Student: The target is the ethyl tert-butyl ether degradation protein EthD, or possibly one domain of it: MAAICIMYPAGAFNLKYFLNNHMPLVQDTWGSEGLESWEAIQLSPGVPYMLQLVLKFEKMQQWDAASTGPNANKVFDDIANFCSVQPEIMRGTIRDSHRTTLKEKKIFGS

The starting binder is a nanobody, numbered sequentially along its chain: QVQLVESGGGLVQAGGSLRLSCAASGSTSSIFTRGWYRQAPGKQRELVAAINFVGLIDYADSVKGRFTLSRDNAKNTVYLQMNSLKPEDTAVYYCNVKGREEYWGQGTQVTVSS

Structure prediction before any mutation:
């Protein structure tokens, strides 16, 4: 599984546009191109980035095709509408993952 | 603010080649797209070639296969290699950079003689 980490620098960043306009565009553009999931993480103050976007694809080749495909420019050109500085894009391979499932606690008298 | 330094224009015979360069300085992290436009006398300014920050390149149909856009990110410079030049390529060529704001170079004359 591939993870694409996009780091948006701190500064002039329109979070409302990002969530309401940009991410629907990303989903509409790449949802059929192998995009499996994404998370937008608003970072705590004190670092040079305000938001981390993680896009997950089954294979890195799907990211490479999607990000160079006929509609990729729509996504990348839209970034200037909400972010004043170009983001950093990092490509990664997920080596392991785990979801810790909390078991229901037994309640006395129930 | 962004400053642009263009170079490489001139006079060349048809079939010849020229290489344009455009170096950007200042707030270059704010640049999302850079490239070249051209304007011939009496015509509208038209896109020649542009490259975005992830490396995707768009060419005008009239220059595909003859012109090559490339970049050197360490020098904040884009290059336009113009081969197989035709008289109809004669124009003022403008370096252009875009982000939230747009900046233009001063322009460099390219003249292709028959």
């Amino acid at each position: 599984m591939a993870a694409i980490c996009i780091m948006y620098p701190a500064g002039a960043f329109n979070l409302k546009y990002f969530l309401n306009n940009h991410m629907p565009l990303v989903q509409d553009t790449w949802g059929s191109e192998g995009l499996e999931s994404w998370e937008a993480i608003q970072l705590s103050p004190g670092v040079p980035y305000m938001l981390q976007l993680v896009l997950k694809f089954e294979k890195m080749q799907q990211w490479d095709a999607a990000s160079t495909g006929p509609n990729a420019n729509k996504v990348f050109d839209d970034i200037a509408n909400f972010c004043s500085v170009q983001p950093e894009i990092m490509r990664g391979t997920i080596r392991d993952s785990h979801r810790t499932t909390l078991k229901e606690k037994k309640i006395f008298g129930s | 603010q962004v400053q642009l330094v263009e170079s490489g224009g001139g006079l060349v015979q048809a079939g010849g080649s020229l290489r344009l360069s455009c170096a950007a300085s200042g707030s270059t992290s704010s640049i999302f797209t850079r490239g070249w436009y051209r304007q011939a006398p009496g015509k509208q300014r038209e896109l020649v070639a542009a490259i975005n920050f992830v490396g995707l390149i768009d060419y005008a149909d009239s220059v595909k296969g003859r012109f090559t856009l490339s970049r050197d990110n360490a020098k904040n410079t884009v290059y336009l290699q113009m081969n197989s030049l035709k008289p109809e390529d004669t124009a003022v060529y403008y370096c252009n950079v875009k982000g939230r704001e747009e900046y233009w170079g001063q322009g460099t004359q390219v003249t292709v003689s028959s």

Where do they meet?

Tutor: The target offers a helical stretch including Ser67, Thr68, Asn73, Phe76, Asp77, Ile79 and Ala80, a loop from Cys83 to Pro87, and nearby Ala12 and Ile89. The structures and binding outcomes here are all computed estimates, and none has been measured.

In the binder's CDR1, the backbones of Ser29 and Ile31 hydrogen-bond to target Gln86, while Phe32 rests against target Ile79, Ala80, Val85 and Gln86. In CDR2, Asn52 hydrogen-bonds to target Asn73, and Phe53, Val54 and Leu56 gather around target Phe76. Each step makes swaps in the incumbent, the best binder so far, and is judged against it.

Student: Might the p.Asn52Arg variant be expected to bind more poorly?

Tutor: No; binding should be similar. Like asparagine, arginine hydrogen-bonds to target Asn73, and it adds a salt bridge to target Asp77. Binder Asp58 also reaches target Asn73, and binder Phe32 and Arg100 meet target Ser84, but binder Phe53 loses target Phe76. Gains and losses may cancel, and the starting design stays the incumbent.

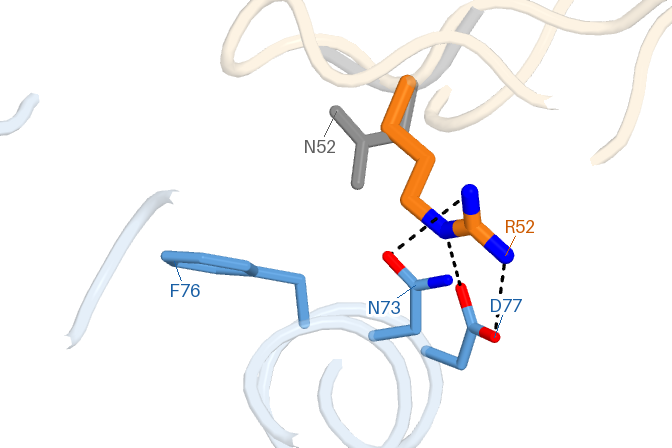
Binder p.Asn52Arg beside target Asn73, Phe76 and Asp77, with the old side chain gray, the new one orange and the target's residues blue. The close-ups each come from a single predicted structure, whose polar contacts are dashed; the description keeps to bonds found in a majority of the models.

Student: What would you expect p.Ser30Thr with p.Leu56Asn to do to binding?

Tutor: Probably strengthen it, so both enter the incumbent. Binder Leu56 lay against target Thr68 and Phe76, whereas asparagine hydrogen-bonds to target Asn73 and the backbone of target Ser67. Binder Thr30 only grazes target Ser84, much as serine did, and binder Phe32 gains contact with that residue too. A small amide finding polar partners is a plausible explanation, though the swaps arrive together and neither can take sole credit.

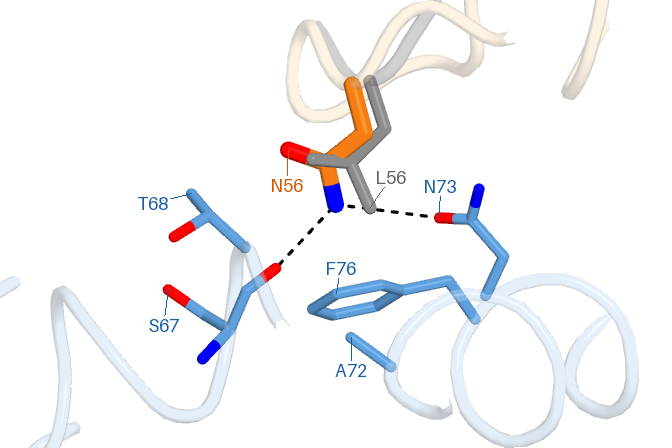
Binder p.Leu56Asn with target Ser67, Thr68, Ala72, Asn73 and Phe76.

Student: How does p.Asn56Tyr alter the interaction?

Tutor: It is predicted to diminish it greatly, so Asn56 stays. The ring lies against target Thr68, Gly69 and Asn73, and binder Phe32 picks up target Pro87, but the hydrogen bonds to target Ser67 and Asn73 vanish. Extra surface contact apparently cannot replace well-placed polar bonds here.

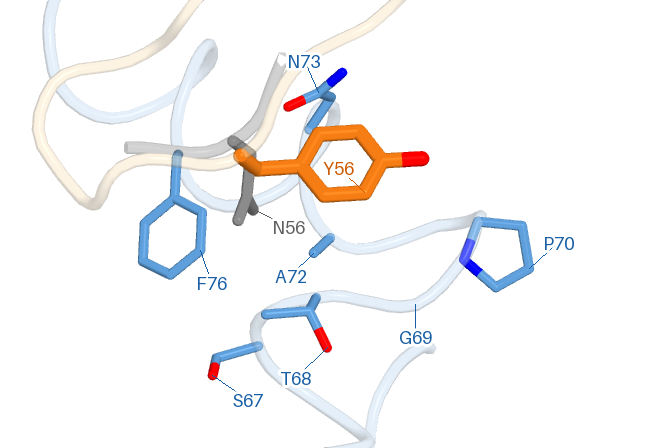
Binder p.Asn56Tyr with target Ser67, Thr68, Gly69, Asn73 and Phe76.

Student: Would you keep or drop p.Asn52Arg on the present incumbent?

Tutor: Keep it; predicted binding improves, making this the new incumbent. Arginine retains the hydrogen bond to target Asn73 and lies along both Asn73 and Asp77, its positive charge pairing with the aspartate. Again binder Asp58 bonds to target Asn73 and binder Phe53 leaves target Phe76. The contacts resemble those seen when this swap made no difference, so they don't fully explain the gain. Perhaps Thr30 or Asn56 lets the arginine settle better: a swap's value can depend on its neighbours.

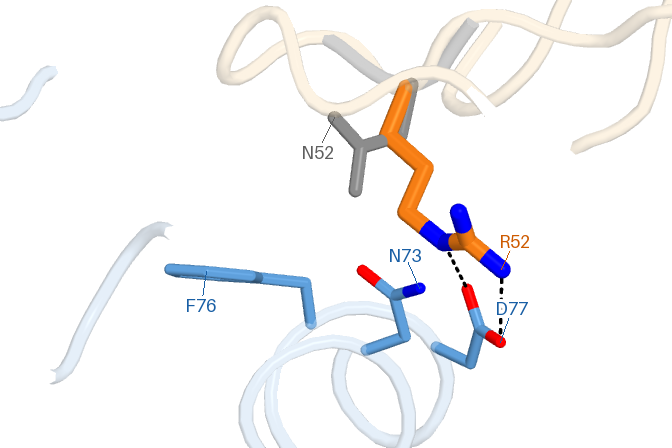
Binder p.Asn52Arg with target Asn73, Phe76 and Asp77.

Student: Might p.Ser29Phe with p.Asn56Arg be expected to bind more poorly?

Tutor: Yes, far poorer binding is expected, and neither is kept. The variant cannot be placed reliably on the target, so its new contacts are unknown. Both swaps put bulk where a small residue was hydrogen-bonding, binder Ser29 to target Gln86 and binder Asn56 to target Ser67 and Asn73. Either could be responsible.

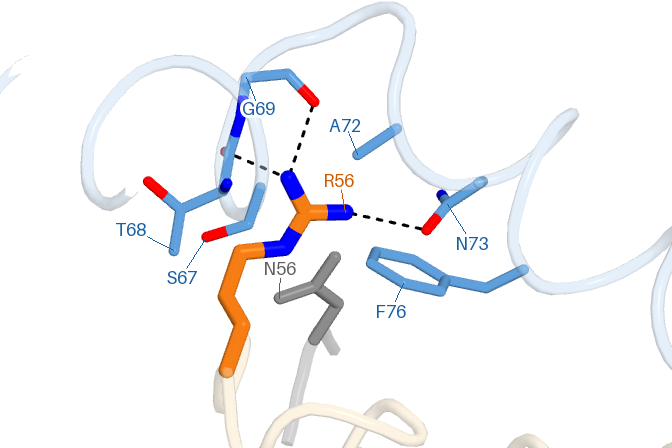
Binder p.Asn56Arg with target Ser67, Thr68, Ala72, Asn73 and Phe76.

Student: What should p.Asn56Leu with p.Arg100Glu do to the strength of binding?

Tutor: Probably weaken it severely, so the incumbent stands. No trustworthy arrangement emerges. Restoring leucine removes the amide that bonds to target Ser67 and Asn73. Arg100, in the binder's CDR3, only brushes target Ala12, Ala80 and Ser84, but glutamate reverses its charge, which might be unwelcome on a surface bearing target Asp77. The effects can't be separated.

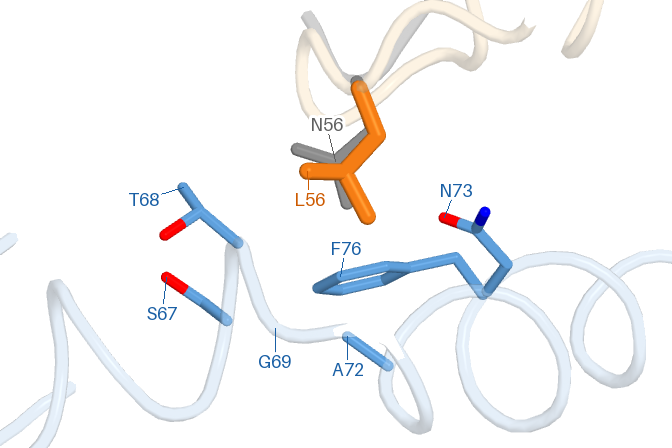
Binder p.Asn56Leu, laid onto the earlier design's pose, with target Ser67, Thr68, Asn73 and Phe76.

Student: How do p.Asp58Pro and p.Gly99Arg together alter the interaction?

Tutor: The modelled interaction is sharply diminished, with no dependable docking, and both are discarded. Proline cannot make binder Asp58's side-chain hydrogen bond to target Asn73, and it constrains the backbone. Binder Gly99 sits just within reach of target Ala80, where arginine may be too large. Both explanations are conjecture.

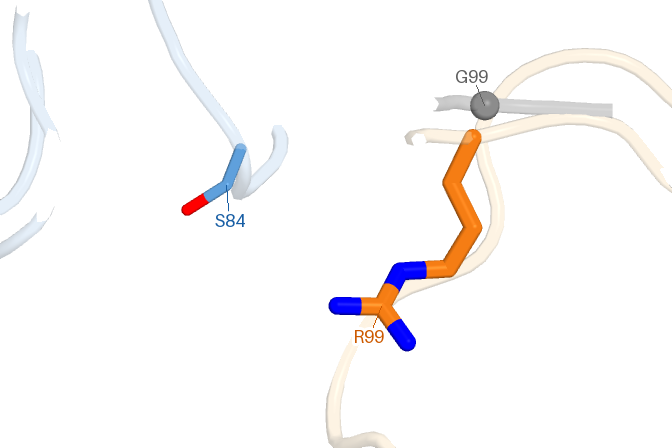
Binder p.Gly99Arg, laid onto the earlier design's pose, with target Ser84.

Student: Would you keep or drop p.Phe32Met with p.Arg52Tyr?

Tutor: Drop them; predicted binding suffers. Methionine keeps the phenylalanine's contacts with target Ile79, Val85 and Gln86, trading Ser84 for Pro87. Tyrosine still lies against target Asn73 and Asp77 and hydrogen-bonds to the aspartate, but loses the salt bridge and the bond to Asn73. Binder Phe53 regains target Phe76, which isn't enough. The missing charge, the missing ring at binder position 32, or both may account for the decline.

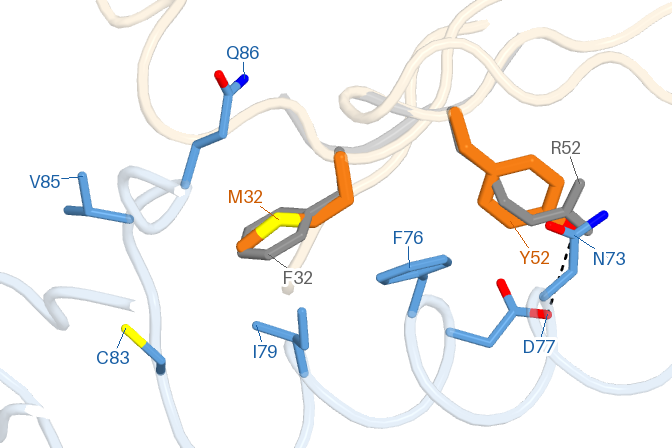
Binder p.Phe32Met and p.Arg52Tyr with target Asn73, Phe76, Asp77, Ile79, Val85 and Gln86.

Student: Might p.Thr28Pro be expected to bind more poorly?

Tutor: Yes, much more poorly in the prediction, so Thr28 stays. It has only a glancing contact with target Gln86, yet the variant finds no convincing position. That contact hardly explains the result. Proline may instead bend CDR1 so that the backbones of binder Ser29 and Ile31 no longer line up with target Gln86.

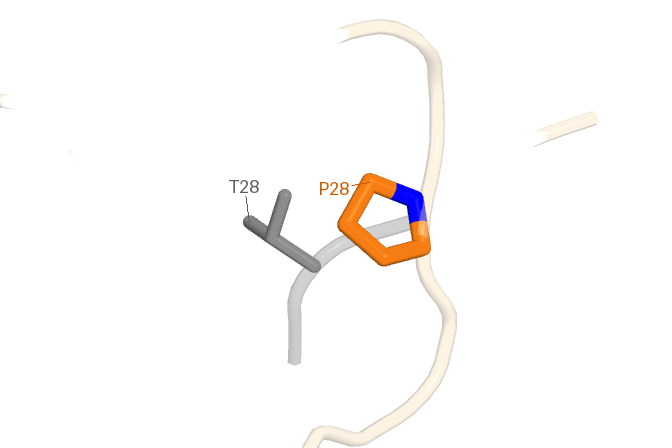
Binder p.Thr28Pro, laid onto the earlier design's pose, with no target residue close enough to be drawn.

Student: What would you expect from p.Arg52Pro with p.Phe53Tyr?

Tutor: Probably a drastic weakening, and the incumbent holds. The complex is too uncertain to read. Proline gives up the arginine's bonds to target Asn73 and Asp77 and may distort CDR2. Tyrosine adds a hydroxyl to a ring nestled among target Ile79, Gln86, Pro87 and Ile89, a largely nonpolar setting. This step can't apportion the blame.

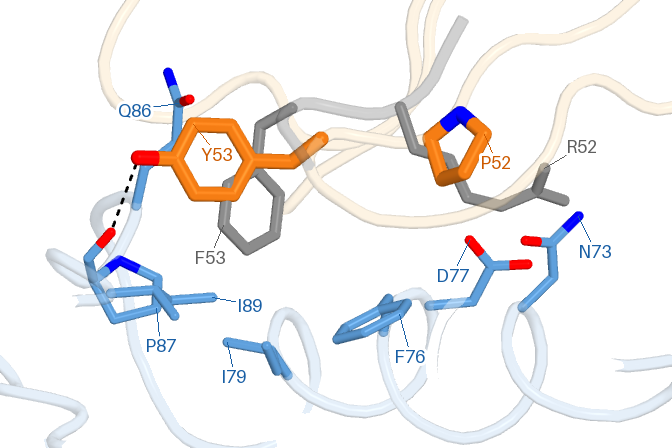
Binder p.Phe53Tyr and p.Arg52Pro with target Asn73, Phe76, Asp77, Ile79, Gln86, Pro87 and Ile89.

Student: How does p.Ser29His with p.Val54Gln alter the interaction?

Tutor: It is computed to diminish it greatly, so neither is carried forward. Histidine preserves the backbone bond to target Gln86 and adds contact with target Val85. Glutamine touches target Phe76 as valine did, and binder Phe53 regains that ring. The contacts don't explain the loss, though a polar glutamine might be a poorer neighbour for an aromatic ring, or histidine might strain CDR1.

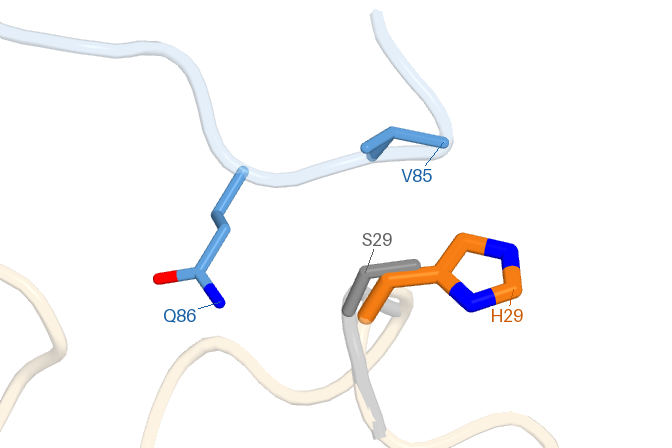
Binder p.Ser29His with target Val85 and Gln86.

Student: Would you keep or drop p.Ser29Gly?

Tutor: Drop it; predicted binding suffers badly, and no reliable placement remains. Binder Ser29 bonds to target Gln86 backbone to backbone, which glycine could do in principle. The side chain therefore seems to matter indirectly, perhaps by holding the loop in a shape that flexible glycine doesn't maintain.

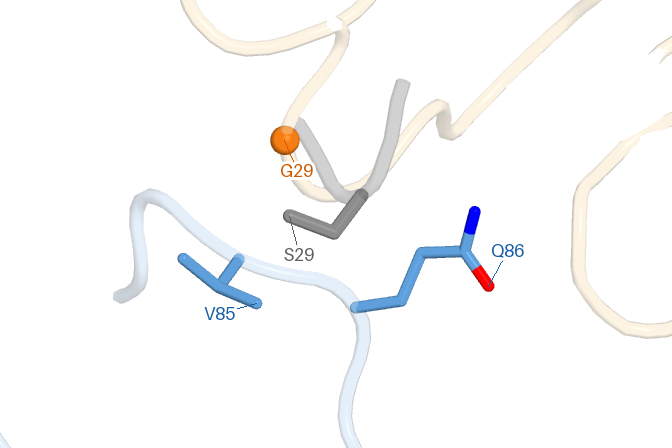
Binder p.Ser29Gly, laid onto the earlier design's pose, with target Val85 and Gln86.

Student: Might p.Phe53Tyr with p.Asp58Phe be expected to bind more poorly?

Tutor: Yes, far poorer binding is expected, leaving the incumbent in place. The binder's position is unresolved. Phenylalanine cannot supply Asp58's hydrogen bond to target Asn73, and tyrosine again brings a hydroxyl toward target Ile79, Pro87 and Ile89. Tyrosine has now featured in another unfavorable pair, but it hasn't been tried alone.

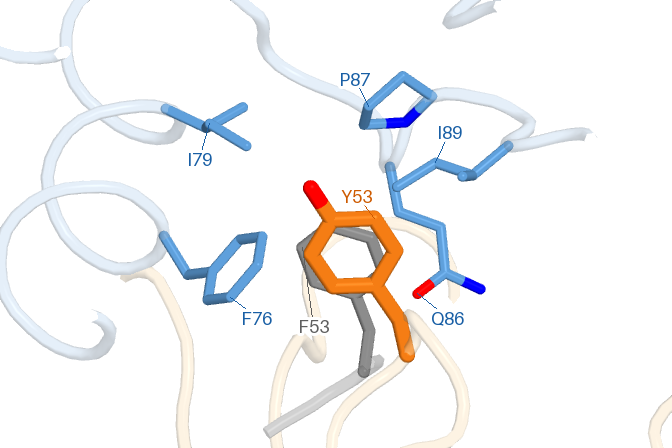
Binder p.Phe53Tyr with target Phe76, Ile79, Gln86, Pro87 and Ile89.

Student: What should p.Ser29Val do to binding?

Tutor: Probably weaken it a great deal, so serine stays. There is no credible docking from which to read contacts. Valine is branched and lacks a hydroxyl, so it may disturb the backbone facing target Gln86. Since glycine also fares badly, size alone seems insufficient as an explanation; serine's small polar side chain may support the loop.

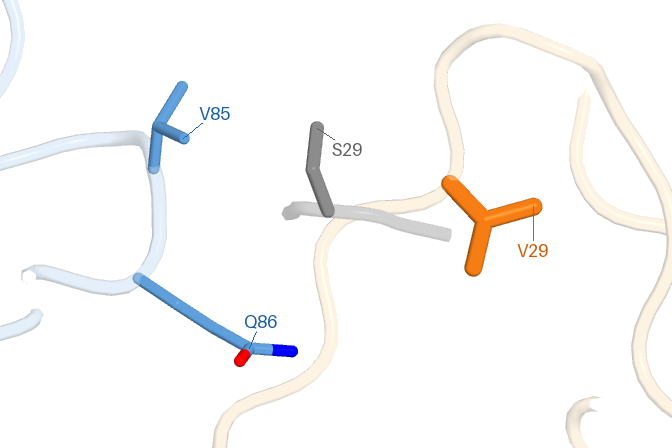
Binder p.Ser29Val, laid onto the earlier design's pose, with target Val85 and Gln86.

Student: How does p.Asn56Phe alter the interaction?

Tutor: The predicted interaction is heavily diminished, with no settled arrangement, and Asn56 is retained. Phenylalanine's side chain cannot hydrogen-bond to target Ser67 or Asn73. Together with the tyrosine result, this suggests that the spot suits a compact polar group better than a ring, even with target Phe76 nearby.

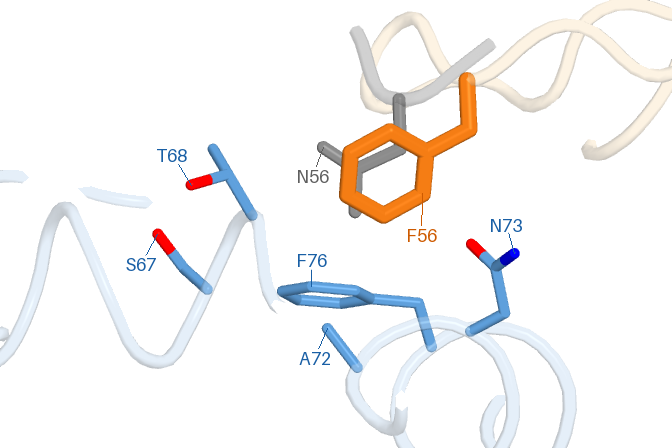
Binder p.Asn56Phe with target Ser67, Thr68, Ala72, Asn73 and Phe76.

Student: Would you keep or drop p.Ser29Val with p.Asn56Leu?

Tutor: Drop them; computed binding falls steeply, and the variant can't be positioned with any assurance. Valine may again upset the pairing with target Gln86, while leucine forfeits the bonds to target Ser67 and Asn73. Valine alone already does comparable damage, so this says little about leucine.

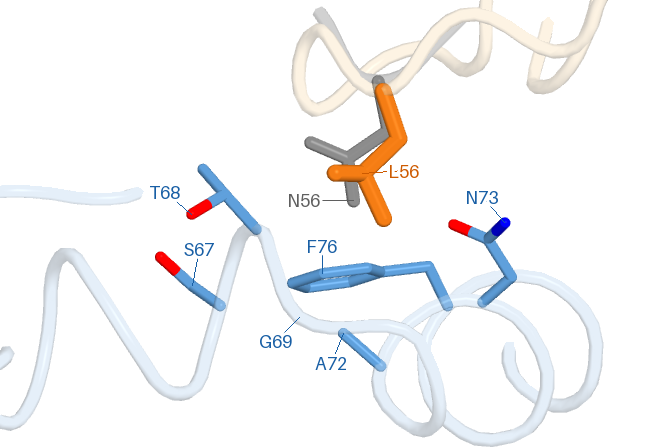
Binder p.Asn56Leu, laid onto the earlier design's pose, with target Ser67, Thr68, Asn73 and Phe76.

Student: Which design comes out best overall?

Tutor: The one carrying p.Ser30Thr, p.Asn52Arg and p.Leu56Asn. It is predicted to bind far better than the start, although its modelled interface is only moderately confident.

Its sequence is: QVQLVESGGGLVQAGGSLRLSCAASGSTSTIFTRGWYRQAPGKQRELVAAIRFVGNIDYADSVKGRFTLSRDNAKNTVYLQMNSLKPEDTAVYYCNVKGREEYWGQGTQVTVSS

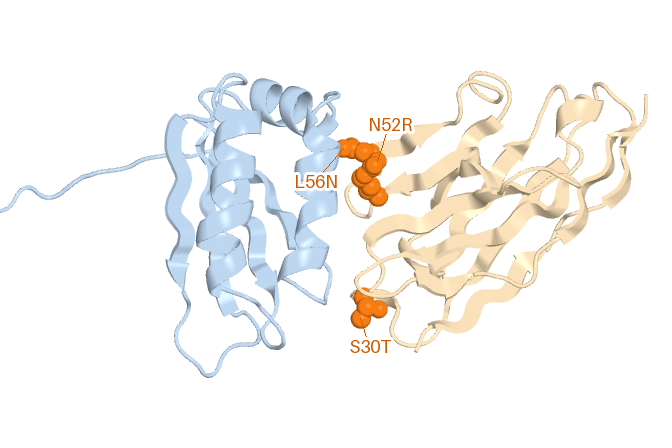
The whole final complex, with the target pale blue, the binder pale orange and the side chains that differ from the start as orange spheres.

Student: What does this target want from a binder?

Tutor: The predictions favor a nonpolar centre with precise hydrogen bonding on either side. Binder Phe32 and Phe53 cover the patch around target Ile79, Val85, Pro87 and Ile89, while binder Val54 meets target Phe76. These were only changed in paired swaps, so the case for each exact side chain is tentative.

On one side, target Gln86 pairs with the backbones of binder Ser29 and Ile31, and serine is favored at position 29. On the other, target Asn73 gathers hydrogen bonds from binder Arg52, Asn56 and Asp58. The predictions favor a small amide at binder position 56, reaching the backbone of target Ser67, and, with Thr30 and Asn56 present, a long positive side chain at 52 to pair with target Asp77.

They disfavor aromatic rings at binder position 56, glycine or valine at 29, and proline at 28, where a residue that scarcely meets the target may still shape the loop that does.